Fitting an antibody to a charged helical face of a WapI family immunity protein

The chemical problem here is that the nonpolar patches are small and surrounded by charge. The target, a WapI family immunity protein from Bacillales (possibly just one domain of it), presents helices where isoleucine, valine and tyrosine lie among glutamates and amides. A binder has to cover the greasy parts while leaving the polar groups with partners or water.

Target sequence: MEDVNIIMNTETQCLIVEHLYTVENYLTFNIQVKSGGFAGQSNFCISKEKIGEIIQSLEEAYEKLSGRSQIDDYDSDAHLVIKATRLGKVTVSGQIGGSHQEHSMRFEFTSDQTVLERLINLFNVLIR

Starting antibody Fv: VH: QVQLQESGAEVMKPGASVKISCKATGYTSTLSFTEWVKQRPGHGLEWIGEIFLSEGKIYYNEKFKGKATFTADTSSNTAYMQLSSLTSEDSAVYYCARNVLVGQYWGQGTTLTVSS VL: DIELTQSPATLSVTPGDSVSLSCRASQSVYNMLHWYQQKSHESPRLLIKYASSMISGIPSRFSGSGSGTDFTLSINSVETEDFGMYFCQQIFDETSTFGGGTKLEIK

Predicted starting complex, target first:
């Protein structure tokens, strides 16, 4: 597991984003989440165009201490929402697994700007 | 204030090697990357490549593979570019640029002259 | 490599004029294009990220638009300090490239 893949990992909360492969301009990631006694993982397929938009929204949220970035799976309604607040807190929420798949998990937890910093760095490395 | 200081101008003979440094002050995070850019008079800007400081990932412009080698010393907050087998085509100004999470900072440029 | 064609090569204007500089990519780079200013004997300066995102400390008279293959840098009411070179850069491809530049000069 690469240091850049671990966005946060504590005893109670986890967000790990691991790039698996790229086909043409689509990147496939395994995303793992742990929150409130629940844990789940699913694959996200995200286009390079969307990665560019995600980087832009993460940078704006980081700079302004407000706003959000949404990371959607191309193949399902699985998603992440990274929301900054004026108090410097960052809410990580979303759904692991698609709603029409056998299993899915909705979650939400609060962290800090380290989540934004690490996601920005990860996607800058991967967009190349 | 973030500042990037490049090493001084160099005059080199063909076939030699040179190592250009780019020292950053006022910023120490490894969540950044350094780009290297070549500028010859009348030729505009040419991207040489970049190094990501968080994991040491390096991307080279294919044109510069074998010509340029990137390294970094995180303890001194300094990035390096070595140019090998110098020819007159390598005479240019070389810039480093450090991309931080919400900012970009440029060195002052290093002039390299390769002459017989 | 993705080629970026900037036009015009030179643009002669009077302070107070509003101008548009063009950058055209040989294939789509989506929004992954940056704009730079370089004044004589200076390092480049980032003006616009991701086609249209403003940079803190850059005058609001600078704006960017476009996506895909066609991009525009607009300067509303050029000031004397704006004369110099302007470059676009694509960061979509593994090998980044710059355009050939547009020289903005006083008429």

Every structure and outcome below is a model's prediction, with no experiment behind it. Antibody residues carry HC or LC for the heavy or light chain, and unprefixed residues belong to the target. Numbering is sequential along each chain, not an antibody scheme.

At the start, the LC lies along the helix carrying K48 to E59. The HC covers Y62, E63 and the stretch from E117 to the terminal R128. Each variant is compared with the parent, meaning the best design so far.

LC Y30R/F92Y is strongly disfavored by the calculation. In the parent, LC Y30 in CDR-L1 rests on E49, while LC F92 in CDR-L3 lies against K48 and hydrogen-bonds to it through its backbone. Arginine might seem a natural partner for E49, but the variant has no reliable pose, so neither swap can be singled out.

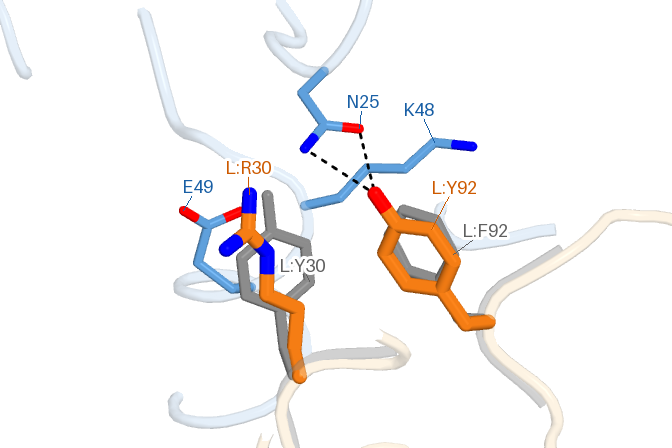
LC F92Y and Y30R near N25, K48 and E49, with old side chains gray, new ones orange and target residues blue. In every panel, a dashed line is a polar contact in that particular model; the text follows the consensus of the predictions, so the two can differ.

LC M32Y is superior by the score and becomes the parent. The CDR-L1 methionine touches only I127. Tyrosine keeps that contact, adds packing on K48 and G52, and hydrogen-bonds to their backbone. Glycine leaves the helix backbone exposed, which probably suits a flat ring with a polar tip. LC N31 also settles onto G52, although HC Y59 loses its hydrogen bond to the V125 backbone.

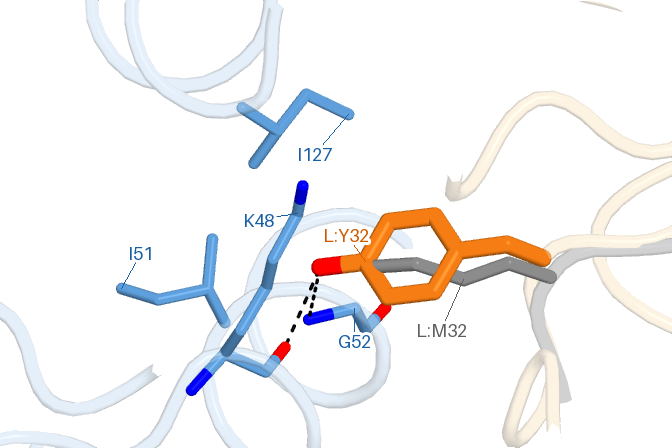
LC M32Y with K48, I51, G52 and I127.

HC S29D/F52Y/S54P scores about level with the parent, which stays. HC 29 makes no steady contact either way. In CDR-H2, tyrosine keeps V125 but loses the phenylalanine's packing on N124 and R128, and proline gives up the serine's hydrogen bond to N121. These contacts may contribute little.

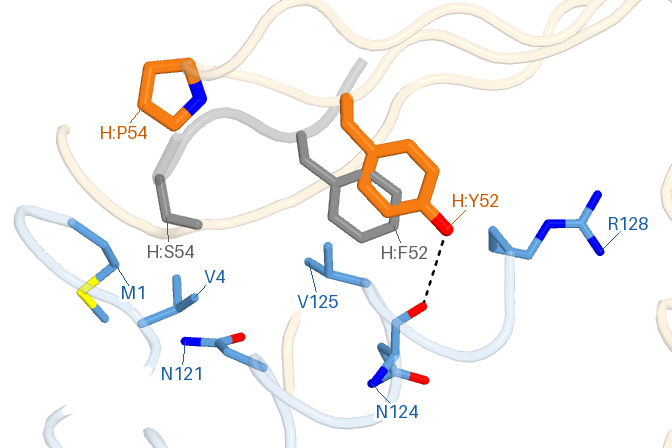
HC F52Y and S54P with V4, N121, N124, V125 and R128.

The calculation heavily disfavors HC L101K with LC I91L. HC L101 in CDR-H3 packs on Y62, E117 and I120; lysine loses I120 and forms no salt bridge with E117. The new LC leucine leans on R128 but lacks the old backbone hydrogen bond to it. Putting charge into a partly greasy spot is a plausible cost, though either swap could be responsible.

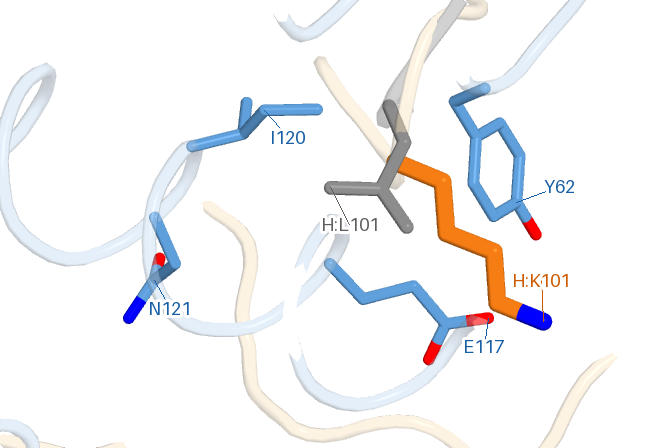
HC L101K with Y62, E117, I120 and N121.

LC Y30M/S53D is far inferior by the score. It removes the ring on E49 and replaces the CDR-L2 serine that hydrogen-bonds to Q56. Aspartate could be repelled by this glutamate-rich helix, but without a dependable pose that remains a guess.

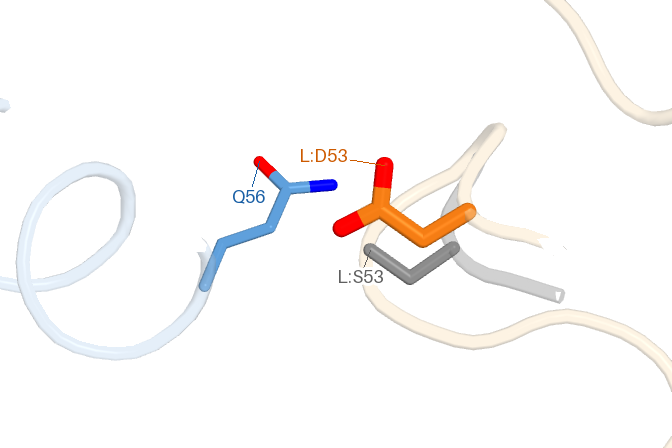
LC S53D beside Q56, with the variant laid onto the earlier design's pose.

LC Y30L/Y32S is also sharply disfavored. Leucine reaches N25 and K48 as well as E49, but serine keeps none of the tyrosine's contacts with K48, G52 and I127. LC N31 lets go of G52 and Q56. LC Y50 picks up G52 and I127, apparently a poor substitute for the missing ring.

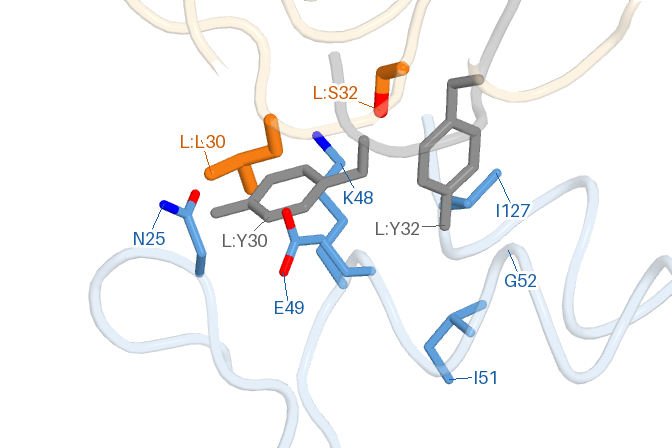
LC Y32S and Y30L with N25, K48, E49, G52 and I127.

With LC Y30H/Y50Q, the score is much inferior. Histidine still sits on E49. Glutamine in CDR-L2 gains a hydrogen bond to the G52 backbone but drops the tyrosine's packing on I55 and Q56, while the HC loses contacts with N121 and N124. The new bond seemingly cannot offset the lost coverage.

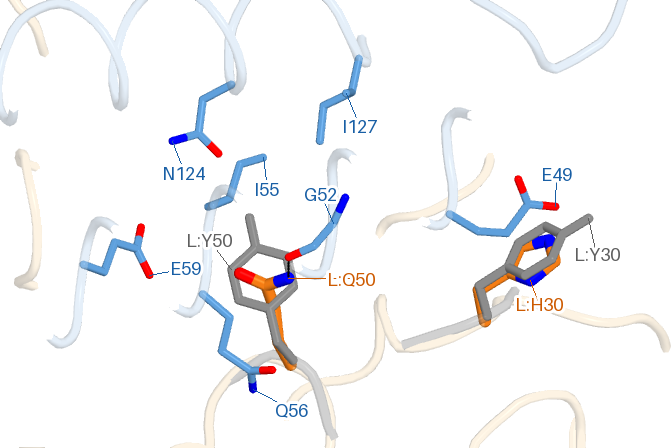
LC Y50Q and Y30H with E49, G52, I55 and Q56.

LC Y50Q/S53L/I91W is plainly disfavored. Here glutamine does pack on I55 and Q56, and tryptophan spreads over N124, I127 and R128 while keeping the backbone bond to R128. However, leucine trades the serine's bond to Q56 for contact with E60, LC N31 loses Q56 too, and LC Y32 slips off K48. Extra bulk may not repay the disturbed hydrogen bonding.

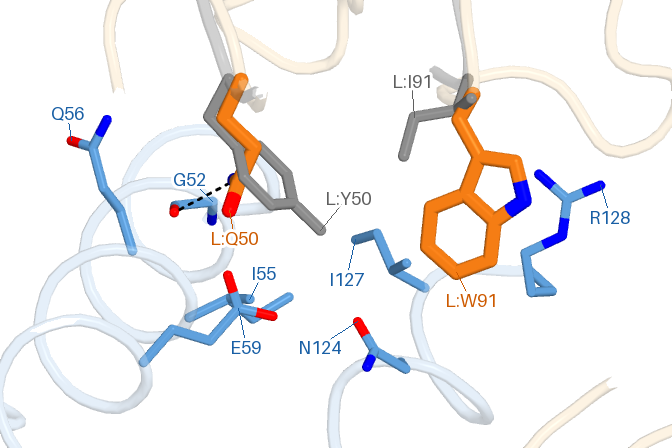
LC Y50Q and I91W with G52, I55, Q56, N124, I127 and R128.

By the score, LC Y32F/S53L/I91V is far inferior. Phenylalanine packs where tyrosine does but has no hydroxyl for the backbone of K48 and G52. Leucine lies on Q56, E59 and E60 without the serine's hydrogen bond, and valine only grazes R128. Each swap sheds hydrogen bonding, so the cost may be shared.

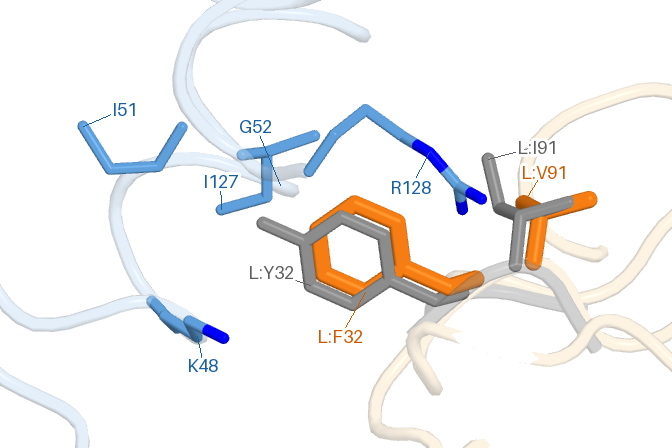
LC Y32F and I91V with K48, G52, I127 and R128.

HC F33L with LC S56Y leaves the score essentially unchanged and is not kept. The CDR-H1 side chain goes from brushing N124 to brushing R128, and LC 56 hardly reaches E63 as either residue. Both positions look peripheral in this parent.

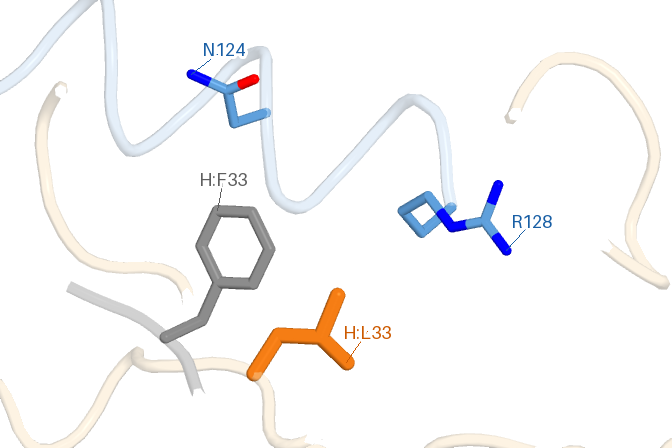
HC F33L with N124 and R128.

The calculation favors HC L31R/N99L/G103H, making it the new parent. The CDR-H1 arginine leaves the leucine's place on E117 and N121 to pack on V4, despite coming near the like charge of R118. In CDR-H3, leucine reaches N124, where asparagine had no steady contact, and histidine just skims E63. HC E35 gains a salt bridge to R128, and HC F33 replaces HC F52 against that arginine. This repacking may underlie the gain, but no one swap can be credited.

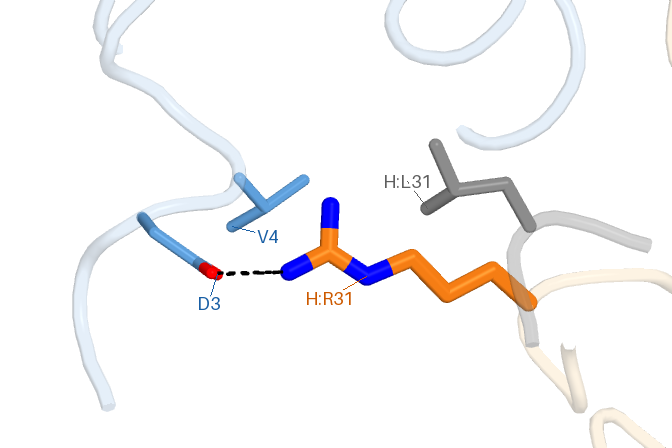
HC L31R near D3 and V4, with the old binder laid onto the new pose.

LC S53Y on its own is inferior by the score. The ring covers Q56, E59 and E60 and hydrogen-bonds to E63. Yet the serine's bond to Q56 goes, as do those from LC N31 and the LC Y50 backbone. A small side chain here probably lets its neighbors gather around Q56.

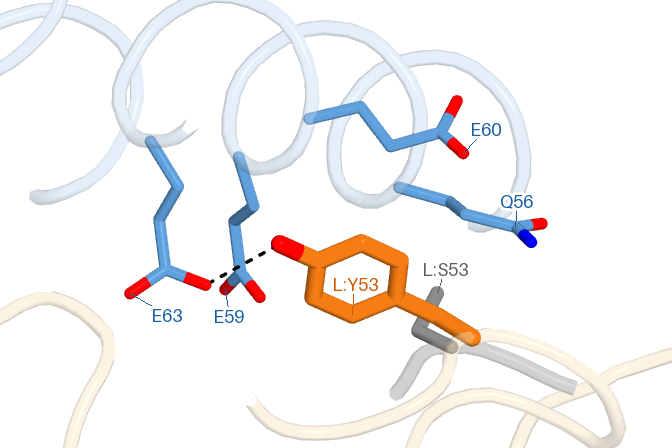
LC S53Y with Q56, E59, E60 and E63.

LC N31Y is strongly disfavored. The CDR-L1 asparagine fits against G52 and hydrogen-bonds to its backbone and to Q56. With tyrosine, the model finds no convincing placement, suggesting that a ring is too large or cannot replace the amide's bonds.

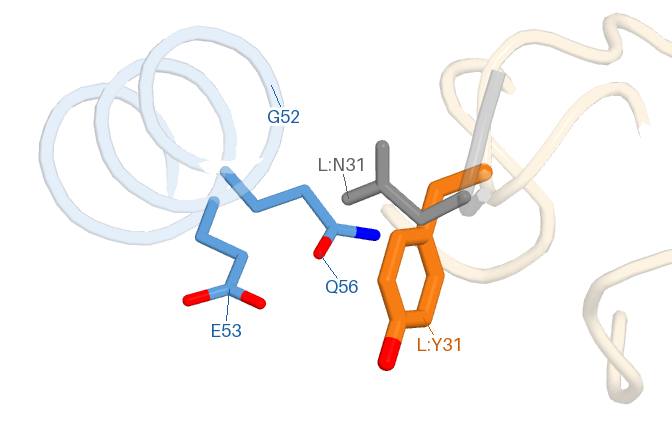
LC N31Y with G52, E53 and Q56.

For LC Y30H/Y32F/Y50F, the score is far inferior. The parent's tyrosines cover E49, the K48/G52/I127 patch, and I55 and Q56, respectively. Every position stays aromatic, yet the pose becomes uncertain. Losing the LC Y32 hydroxyl could contribute, but the swaps cannot be separated.

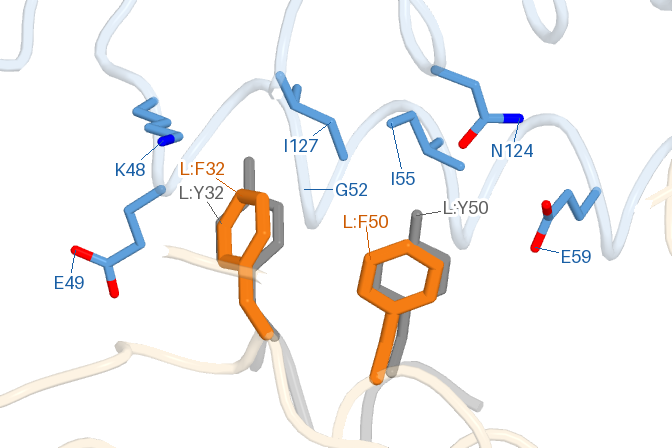
LC Y32F and Y50F with K48, G52, I55 and I127.

The calculation strongly disfavors LC K49L. This framework lysine forms a salt bridge with E59, which leucine scarcely reaches. LC Y50 moves against E59, and the links from LC N31 to Q56 and HC E35 to R128 disappear. The charge pair likely helps position the whole Fv.

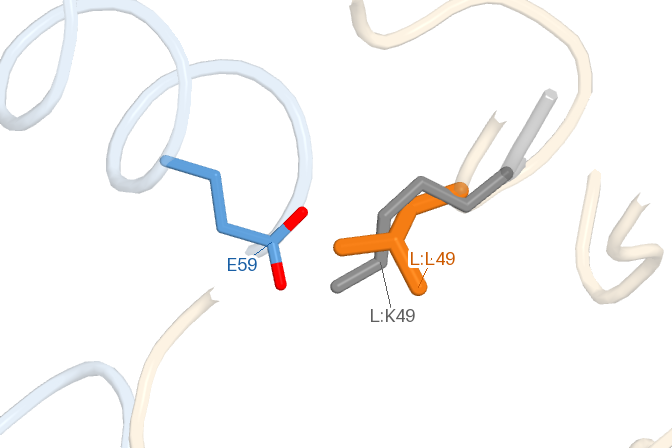
LC K49L with E59.

HC L99Q makes no real difference to the score, so leucine stays. Firm packing on N124 gives way to glancing contact with E59 and N124, which suggests that this packing is dispensable.

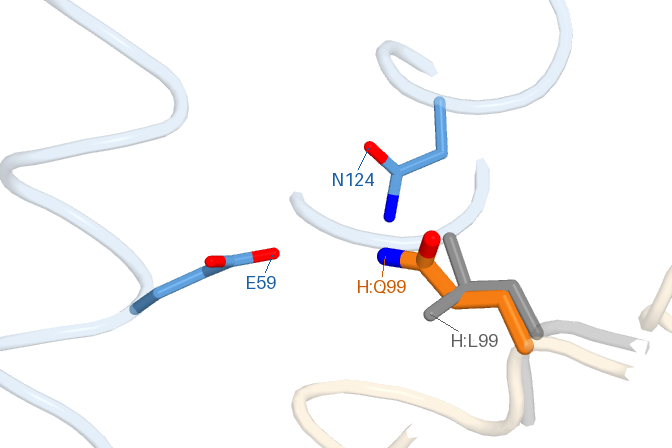
HC L99Q with E59 and N124.

HC S54P/V102I is favored by the calculation and is carried forward. HC 54 has no steady contact before or after. In CDR-H3, isoleucine keeps the valine's contacts with E59, Y62 and E63 and extends to I120. HC F33 shifts to N124 and HC F52 returns to R128, while the HC E35 salt bridge and HC L99 packing are lost. Better nonpolar filling is a reasonable explanation, though proline could also help by stiffening CDR-H2.

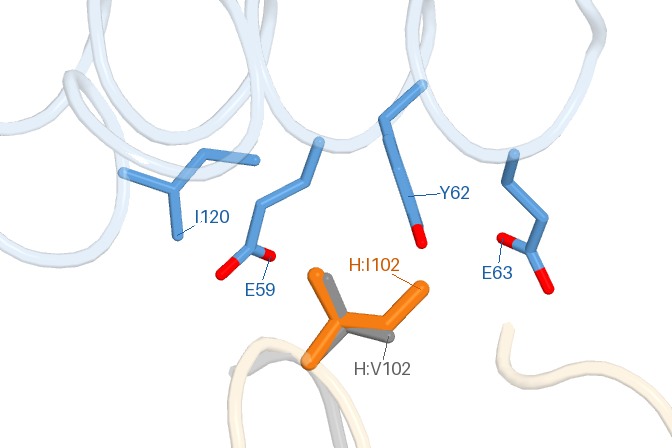
HC V102I with E59, Y62, E63 and I120.

The best design overall combines LC M32Y with HC L31R/S54P/N99L/V102I/G103H. It is far superior to the start by the score, and its predicted interface is confident.

Final sequence: VH: QVQLQESGAEVMKPGASVKISCKATGYTSTRSFTEWVKQRPGHGLEWIGEIFLPEGKIYYNEKFKGKATFTADTSSNTAYMQLSSLTSEDSAVYYCARLVLIHQYWGQGTTLTVSS VL: DIELTQSPATLSVTPGDSVSLSCRASQSVYNYLHWYQQKSHESPRLLIKYASSMISGIPSRFSGSGSGTDFTLSINSVETEDFGMYFCQQIFDETSTFGGGTKLEIK

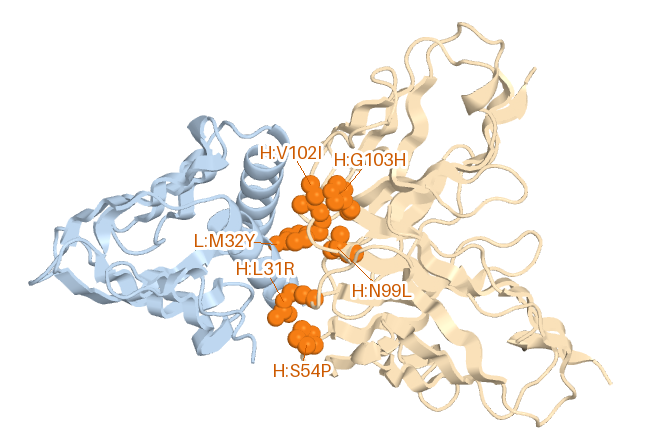
The final complex, with the target pale blue, the binder pale orange and side chains that differ from the start as orange spheres.

For this target, the predictions favor a close, polar fit along the helix from K48 to E59. The clearest preferences come from single swaps: tyrosine at LC 32 against K48, G52 and I127, a compact amide at LC 31 and a small hydroxyl at LC 53 for Q56, and a positive charge at LC 49 for E59.

With less certainty, because these positions only change in combination, they favor tyrosines at LC 30 and LC 50 over E49 and I55, and branched nonpolar residues at HC 101 and HC 102 over Y62 and I120. The best design also keeps R128 paired with HC E50 and flanked by HC F52 and Y59, while HC 33, 54 and 99 appear more tolerant. Avoid crowding Q56, removing the charge opposite E59, or trading hydrogen bonds to the target's backbone for extra packing.